Substitutions in a nanobody against a putative pterin-4-alpha-carbinolamine dehydratase

The target is a putative pterin-4-alpha-carbinolamine dehydratase from Streptomycetaceae.

Target sequence: MNVMSEREIDEHLAGLPHWTRDGDTITRLVTPIRYHAGVALIVHVADLSRLTHHHADINLSFDGVRFTLTTHDAGGVLTDADFLLAERIDQVVTGHSAAWDIAALN

Starting nanobody, numbered sequentially: QVQLVEYGGGSVQAGGYLRLSCVASGSDTDLFFSGWYRQAPGKERELVASIYSAGSTYYADSVKGRFTISRDNAKNTVYLQMNSLKPEDTAVYYCAAKPIREPGSRYWGQGTQVTVSS

Structure prediction before any mutation:
């Protein structure tokens, strides 16, 4: 079981400014986003989860799409897998913003 | 397993430039995170810049606008271009990296000295 130090977690979060830590989880809310663009984003992230062998808790609501990451197999703590997936999610969001105009076109 | 070797350290006058290289070798050079750290005498090691395999980068405030991190996957090499160097940048610079296939592992180079004289 890989337990990351607090310094190591802080170093990763410094490179992931869209993500907020709450204890042993990190979360990103993608907002504003139209419902259909949110569904498309979720489908893409599900494919990333298959490739990285790691899954986010995903919530689609009127507020947008919320991704929450922790490593359940490690006892509900943050691991490298969480930060790898977080960075991949960020790249997917950037790509969808270019194609779908996430922020402006509700 | 990964070995990291830093190149490009040296002495330069303030306002000058240097380019550091970190060459990865070994059985697992598919790295998801690579970082440049530095340690000045009497100070703690600090993260200077980092790059993720998908391209996200980070820079410490003290180097933002002056340093650029980049990666050449064909050469398994991560670079740090250091421009507008200041005496305060004098430190031993270390490369660190985390392999995708070995979560929880972080590898370090032996360090390279950068000295910036006024």
């Amino acid at each position: 079981m890989n337990v990351m130090s607090e310094r190591e977690i802080d170093e990763h979060l410094a490179g992931l400014p869209h993500w907020t830590r709450d204890g042993d989880t990190i979360t990103r809310l993608v907002t504003p986003i139209r419902y259909h663009a949110g569904v498309a984003l979720i489908v893409h992230v599900a494919d990333l989860s298959r490739l990285t062998h790691h899954h986010a808790d995903i919530n689609l609501s009127f507020d947008g799409v919320r991704f929450t990451l922790t490593t359940h197999d490690a006892g509900g703590v943050l691991t490298d897998a969480d930060f790898l997936l977080a960075e991949r999610i960020d790249q997917v969001v950037t790509g969808h913003s270019a194609a779908w105009d996430i922020a402006a076109l509700n | 397993q990964v070995q990291l070797v830093e190149y490009g350290g040296g002495s330069v006058q303030a306002g000058g430039y240097l380019r550091l290289s970190c060459v990865a070798s070994g059985s697992d050079t598919d790295l998801f995170f690579s970082g440049w750290y530095r340690q000045a005498p009497g100070k703690e090691r600090e993260l200077v810049a980092s790059i993720y395999s998908a391209g996200s980068t980070y820079y410490a405030d003290s180097v933002k606008g002056r340093f650029t991190i980049s990666r050449d996957n064909a050469k398994n090499t991560v670079y740090l271009q250091m421009n507008s160097l200041k005496p305060e940048d004098t430190a031993v610079y270390y490369c660190a990296a985390k392999p995708i296939r070995e979560p929880g592992s972080r590898y370090w180079g032996q360090g390279t000295q950068v000295t910036v004289s006024s």

All structures and outcomes here are computed predictions, not laboratory measurements.

Q: Binder Y52 in CDR2 hydrogen-bonds to target H12 and lies against E87, while binder S105 in CDR3 grazes target D80. Is Y52->H with S105->Y predicted to bind better, worse or equivalently?

A: Far worse, so the starting nanobody remains the working design. H52 keeps a bond to target H12 but leaves E87, Y105 only brushes target N2, and binder G104 loses its backbone bond to target D80. Either substitution could be responsible.

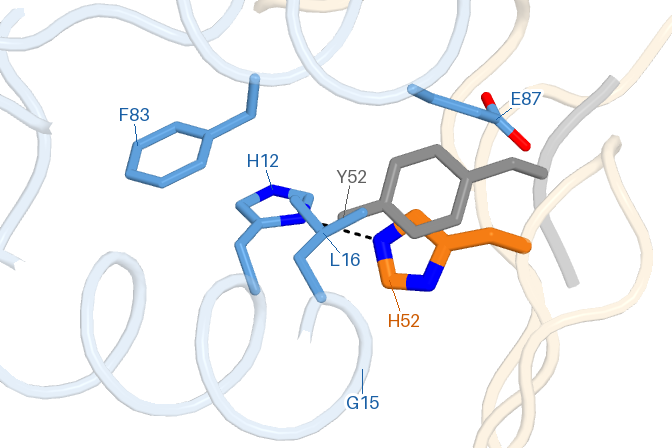
Y52->H beside target H12, G15, L16, F83 and E87, with the old side chain gray, the new one orange and target residues blue. Only one of the repeated predictions is pictured each time, with dashes for its possible hydrogen bonds; the description keeps to bonds found in a majority of the models.

Q: In CDR2, binder G55 skims target E87 and binder Y58 rests on target A14. Is the G55->S, Y58->S candidate a stronger predicted binder than the working design?

A: No, weaker. S55 makes no lasting contact, while S58 still meets target A14. Serine may cover that surface less well than a ring, or glycine's flexibility may be missed.

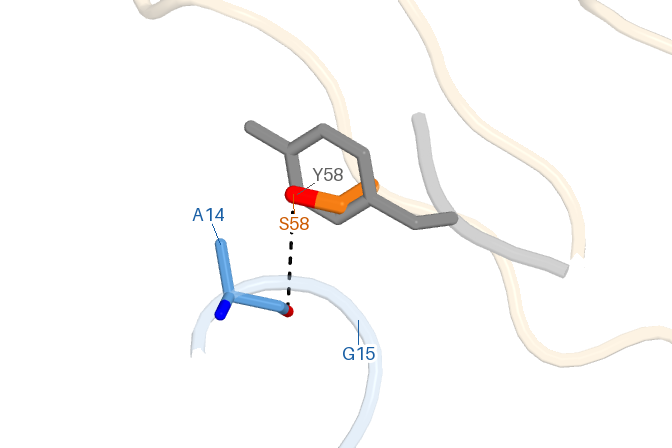
Y58->S beside target A14 and G15.

Q: Binder S53 in CDR2 hydrogen-bonds to target R88, and binder Y58 lies on target A14. With S53->A and Y58->R, is the nanobody predicted to become less sticky?

A: Yes, much less. The candidate has no reliably modelled placement, so contacts cannot show whether the lost hydroxyl or the added charge matters more.

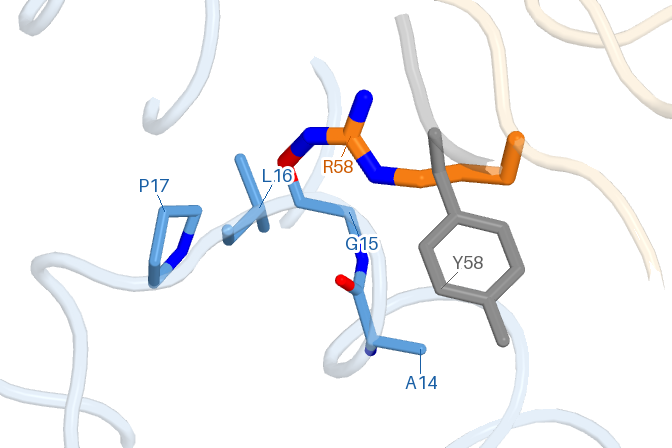
Y58->R beside target A14, G15, L16 and P17.

Q: Binder F32 in CDR1 sits against target D80 and L84. Does F32->Y leave predicted affinity intact?

A: Predicted affinity actually increases, and Y32 joins the working design. It keeps both contacts, reaches target F83 and hydrogen-bonds to target H12 and D80, although binder Y52 lets go of H12. The added hydroxyl probably suits a patch that mixes polar and greasy side chains.

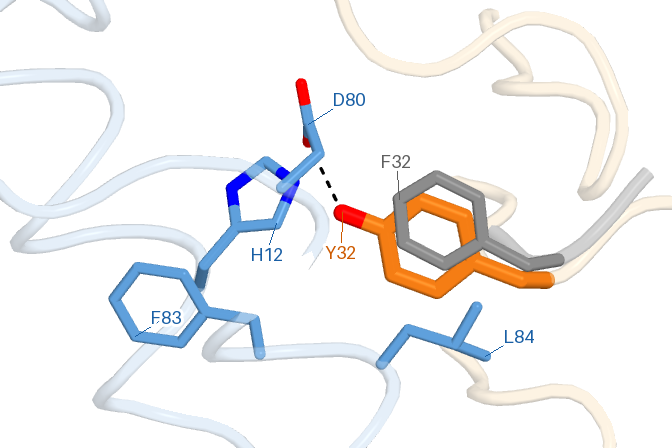
F32->Y beside target H12, D80, F83 and L84.

Q: Binder A54 in CDR2 touches target E87 and Q91, and its backbone bonds to E87. Is A54->G a gain or a loss for predicted binding?

A: Seemingly a gain, and G54 is carried forward. Its backbone bonds to both target E87 and Q91, and binder S56 gains a bond to E87. Removing the methyl group may let the loop settle closer to this helix.

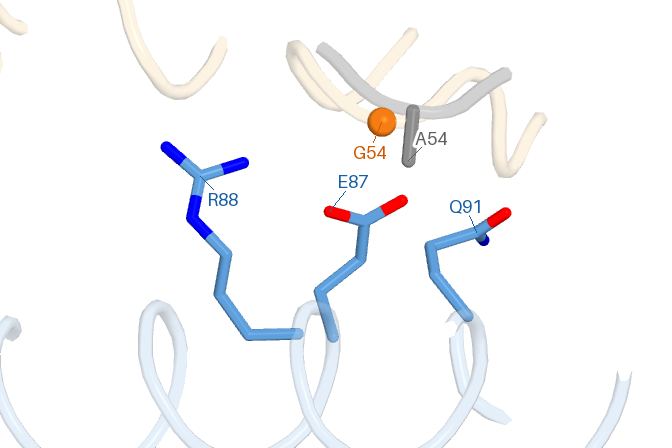
A54->G beside target E87, R88 and Q91.

Q: Binder G54 makes backbone bonds to target E87 and Q91, as binder G104 in CDR3 does to target N2 and D80. What is the call on G54->S with G104->K: keep, cut or indifferent?

A: Cut; predicted binding worsens sharply. S54 loses the bond to target Q91, K104 merely grazes target D80, and binder Y32 loses several contacts. Side chains may crowd these close backbone approaches, though the two effects cannot be separated.

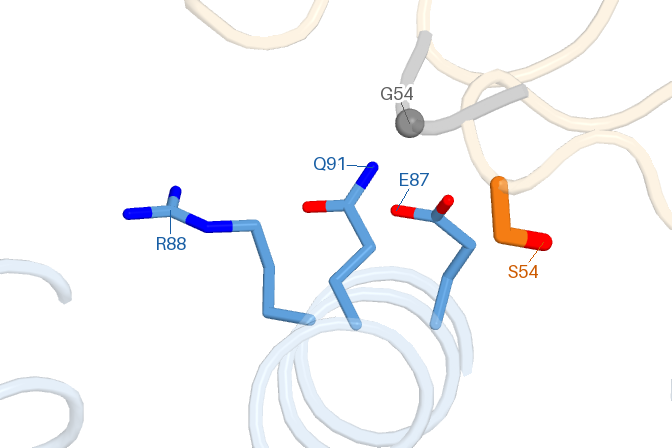
G54->S beside target E87, R88 and Q91.

Q: Binder S53 now only brushes target E87 and R88. Does S53->Q make a better, worse or equivalent predicted binder?

A: About equivalent, so S53 stays. Q53 brushes the same residues just as lightly, suggesting that a longer polar side chain finds little to hold here.

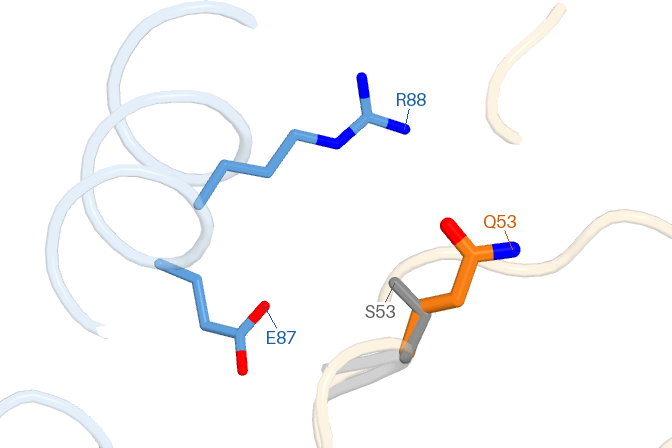
S53->Q beside target E87 and R88.

Q: Binder G54 holds target E87 and Q91 through its backbone. Is the G54->N candidate predicted to bind more strongly than the working design?

A: No, more weakly. N54 and binder S53 both bond to target E87, but the Q91 bond disappears, along with the backbone bonds from binder G55 and S56 to E87. The side chain seems to displace the loop.

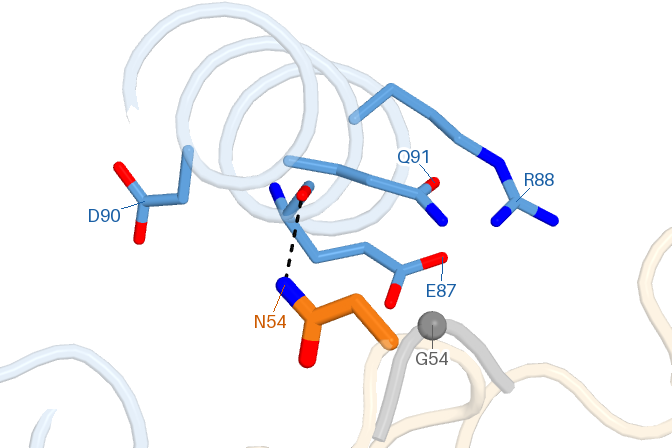
G54->N beside target E87, R88, D90 and Q91.

Q: Binder S56 in CDR2 bonds to target E87 through backbone and side chain, and binder Y58 covers target A14. Do S56->P and Y58->V make the nanobody less sticky in the prediction?

A: Yes, far less. V58 still meets target A14, but P56 leaves E87 and only skims G15, while binder Y32 loses contacts. Proline has neither a backbone NH nor a hydroxyl to offer glutamate, a plausible cause, though valine may contribute.

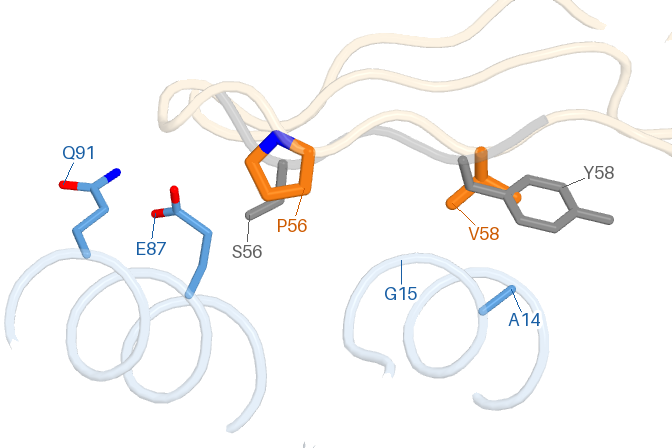
S56->P and Y58->V beside target A14, G15, E87 and Q91.

Q: Binder F33 in CDR1 leans on target H12, and the backbone of binder G104 bonds to target N2 and D80. Does predicted affinity survive F33->I with G104->I?

A: No, it drops steeply, and no dependable bound arrangement emerges. Branched isoleucine might replace a flat ring or a flexible glycine poorly, but there are no contacts to confirm either idea.

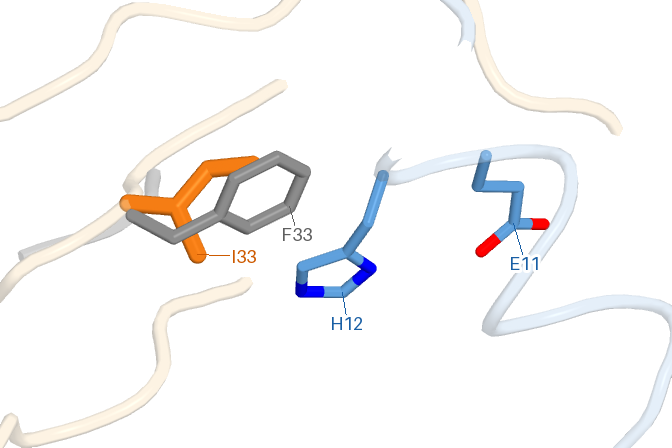
F33->I beside target E11 and H12, with the candidate laid onto the earlier design's pose.

Q: Binder Y58 rests against target A14. Is Y58->K alone a predicted gain or loss?

A: Seemingly a large loss. The model cannot place this candidate with confidence, so the reason is uncertain. A flexible, charged lysine may be a poor partner for alanine's small nonpolar surface.

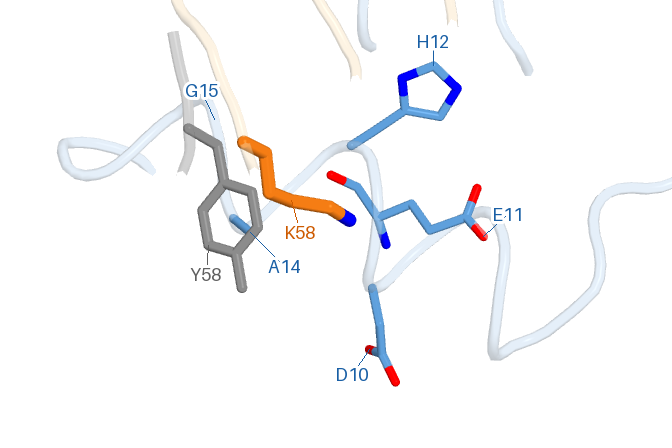
Y58->K beside target D10, E11, H12, A14 and G15.

Q: Binder Y52 now bonds to the backbone of target H12 and nestles among G15, L16, F83 and E87. Should Y52->R be kept, cut or treated with indifference?

A: Cut; predicted binding is much worse. R52 forms a salt bridge with target E87 and still bonds to H12, but gives up G15 and F83, while binder G54 loses its bond to target Q91. Charge pairing apparently cannot replace the ring's fit in this partly hydrophobic site.

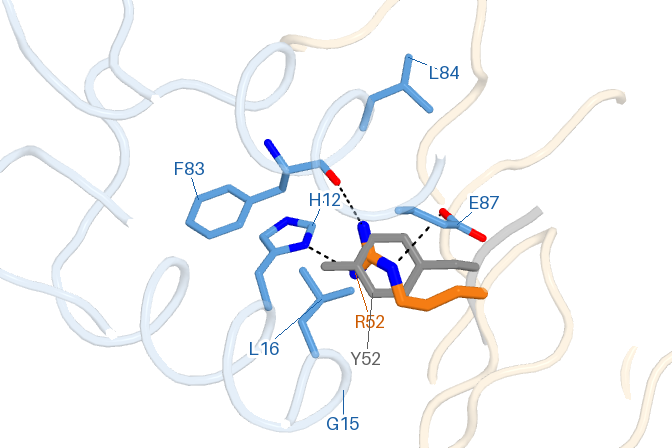
Y52->R beside target H12, G15, L16, F83, L84 and E87.

Q: Binder Y52 spans target H12, G15, L16, F83 and E87. Is Y52->H on its own better, worse or equivalent for predicted binding?

A: Far worse. H52 retains most of these neighbours but misses target F83, and binder G54 and G55 lose backbone bonds to target Q91 and E87, respectively. Taken with arginine, this suggests the site needs tyrosine's larger ring and its reach to F83.

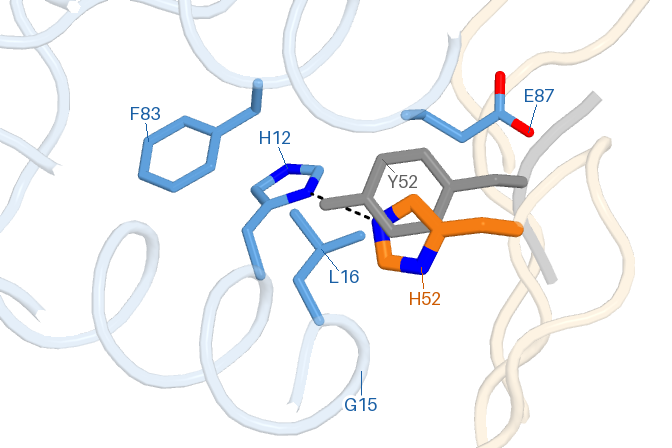
Y52->H beside target H12, G15, L16, F83 and E87.

Q: Binder F33 lies against target H12, and binder I100 in CDR3 lightly touches target L84 and R88. Is the F33->W, I100->L candidate a stronger predicted binder than the working design?

A: Yes, stronger, and both substitutions are carried forward. W33 stays on target H12 and L100 settles against target L84, although binder Y32 loses its H12 bond and F83 contact, and binder G104 its D80 bond. A broader ring and closer hydrophobic contact could each help, but neither is tested alone.

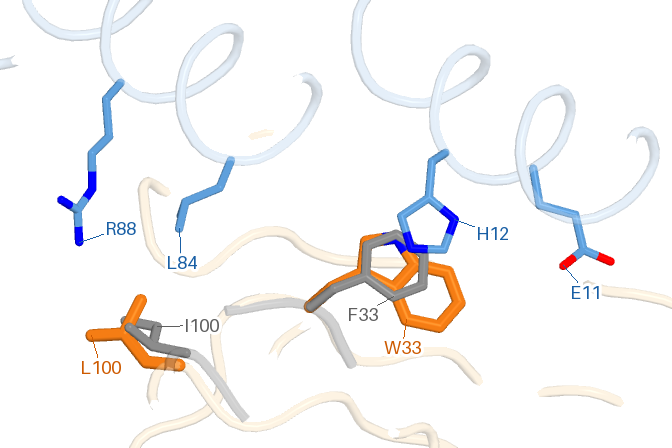
F33->W and I100->L beside target E11, H12, L84 and R88.

Q: Binder S56 grips target E87 with its hydroxyl and backbone. Is S56->K expected to make the nanobody less sticky?

A: Yes, less sticky. K56 forms no salt bridge with target E87 and only grazes G15, H18 and D90. Binder G55 also loses its E87 bond. A short hydrogen-bond donor seems to suit this spot better than a long, charged one.

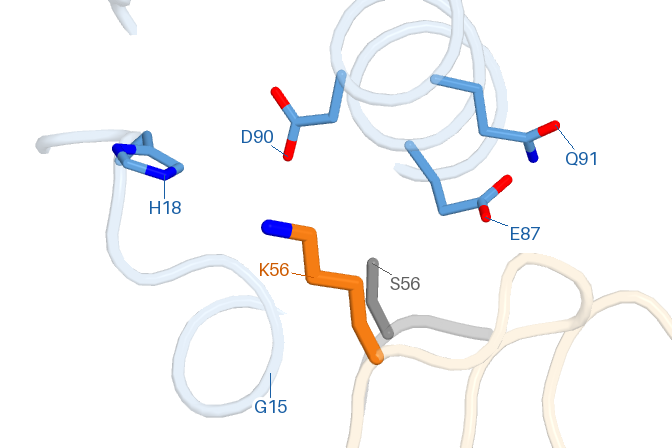
S56->K beside target G15, H18, E87, D90 and Q91.

Q: Binder Y52 sits among target H12, G15, L16, F83 and E87, and binder Y58 meets target A14. Do Y52->R and Y58->I leave predicted affinity intact?

A: No, it falls sharply, and the model finds no trustworthy placement. Arginine at 52 already fares badly alone, so this says little about isoleucine at 58.

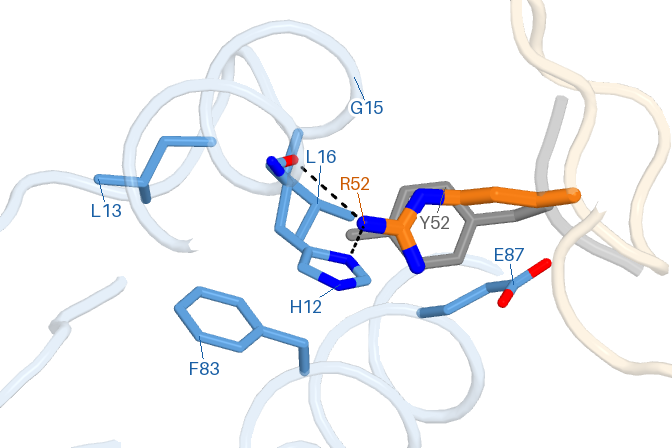
Y52->R beside target H12, L13, G15, L16, F83 and E87.

Q: Binder W33 contacts target H12, and the backbone of binder G104 bonds to target N2. Is W33->Y with G104->K a gain or a loss in the prediction?

A: Seemingly a large loss. Y33 still meets target H12, but K104 touches target N2 without the backbone bond, and binder K98 loses its hold on H12. Every candidate replacing G104 fares badly, which hints that CDR3 needs glycine here, but each also carries another substitution.

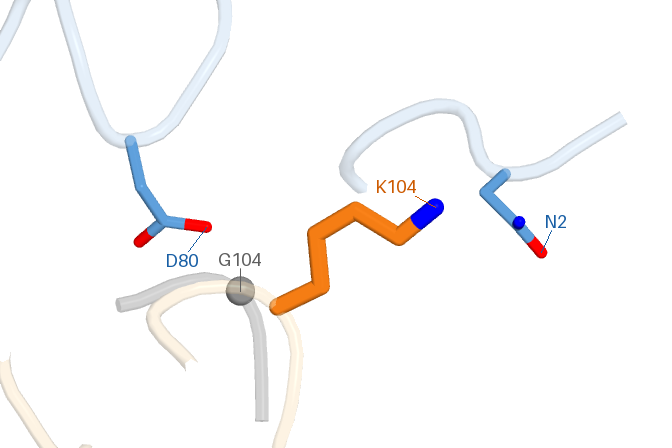
G104->K beside target N2 and D80.

Q: Binder G54 makes backbone bonds to target E87 and Q91. What is the call on G54->D: keep, cut or indifferent?

A: Cut; predicted binding worsens greatly. D54 puts a negative charge near target E87 and D90. Its bond to Q91 is lost, as are the backbone bonds from binder G55 and S56 to E87. Repulsion probably adds to the crowding suspected with other side chains here.

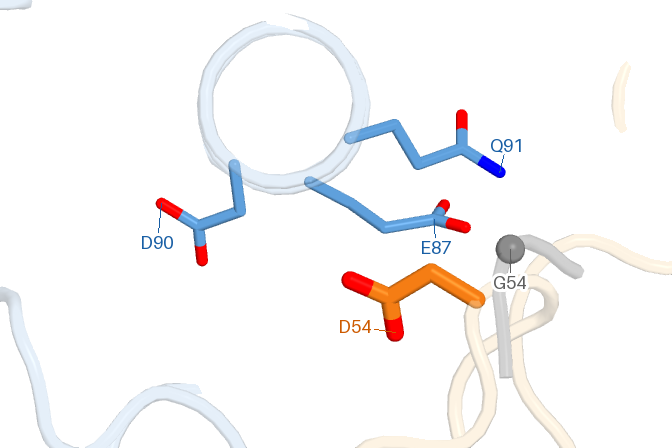
G54->D beside target E87, D90 and Q91.

The best design overall carries F32->Y, F33->W, A54->G and I100->L. It is predicted to bind far better than the starting nanobody, with a confidently modelled interface.

Final sequence: QVQLVEYGGGSVQAGGYLRLSCVASGSDTDLYWSGWYRQAPGKERELVASIYSGGSTYYADSVKGRFTISRDNAKNTVYLQMNSLKPEDTAVYYCAAKPLREPGSRYWGQGTQVTVSS

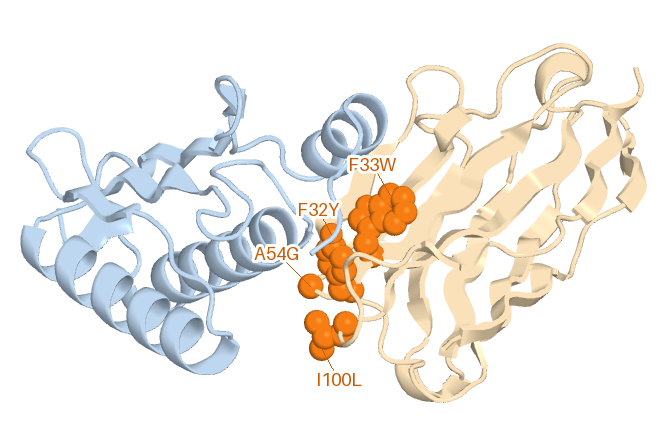
The final complex, with the target pale blue, the binder pale orange and side chains that differ from the start as orange spheres.

Against this target's helices, the predictions favor aromatic residues in the binder: Y32 bonding to target D80 beside L84, Y52 filling the site between target H12, L16, F83 and E87, and Y58 covering target A14. Binder W33 on target H12 and L100 on target L84 are favored as a pair.

They also favor a compact CDR2, where binder G54, G55 and S56 present backbone groups and a small hydroxyl to target E87, with G54 also reaching Q91. Position 53 tolerates serine or glutamine. In CDR3, binder K98 forms salt bridges with target E8 and D80, and binder R106 with target E8 and E11. Framework Y37 and L47 meet target E11, and the backbone of binder R45 bonds to target R7. These CDR3 and framework residues are never varied, so their importance is inferred from contacts alone.

The predictions disfavor side chains at binder position 54, especially an acidic one, histidine or arginine at 52, lysine at 56 or 58 and, less certainly, proline at 56 or replacing G104. Although the target face is rich in acidic residues, added positive charge does not appear to make up for lost ring contacts or backbone hydrogen bonds.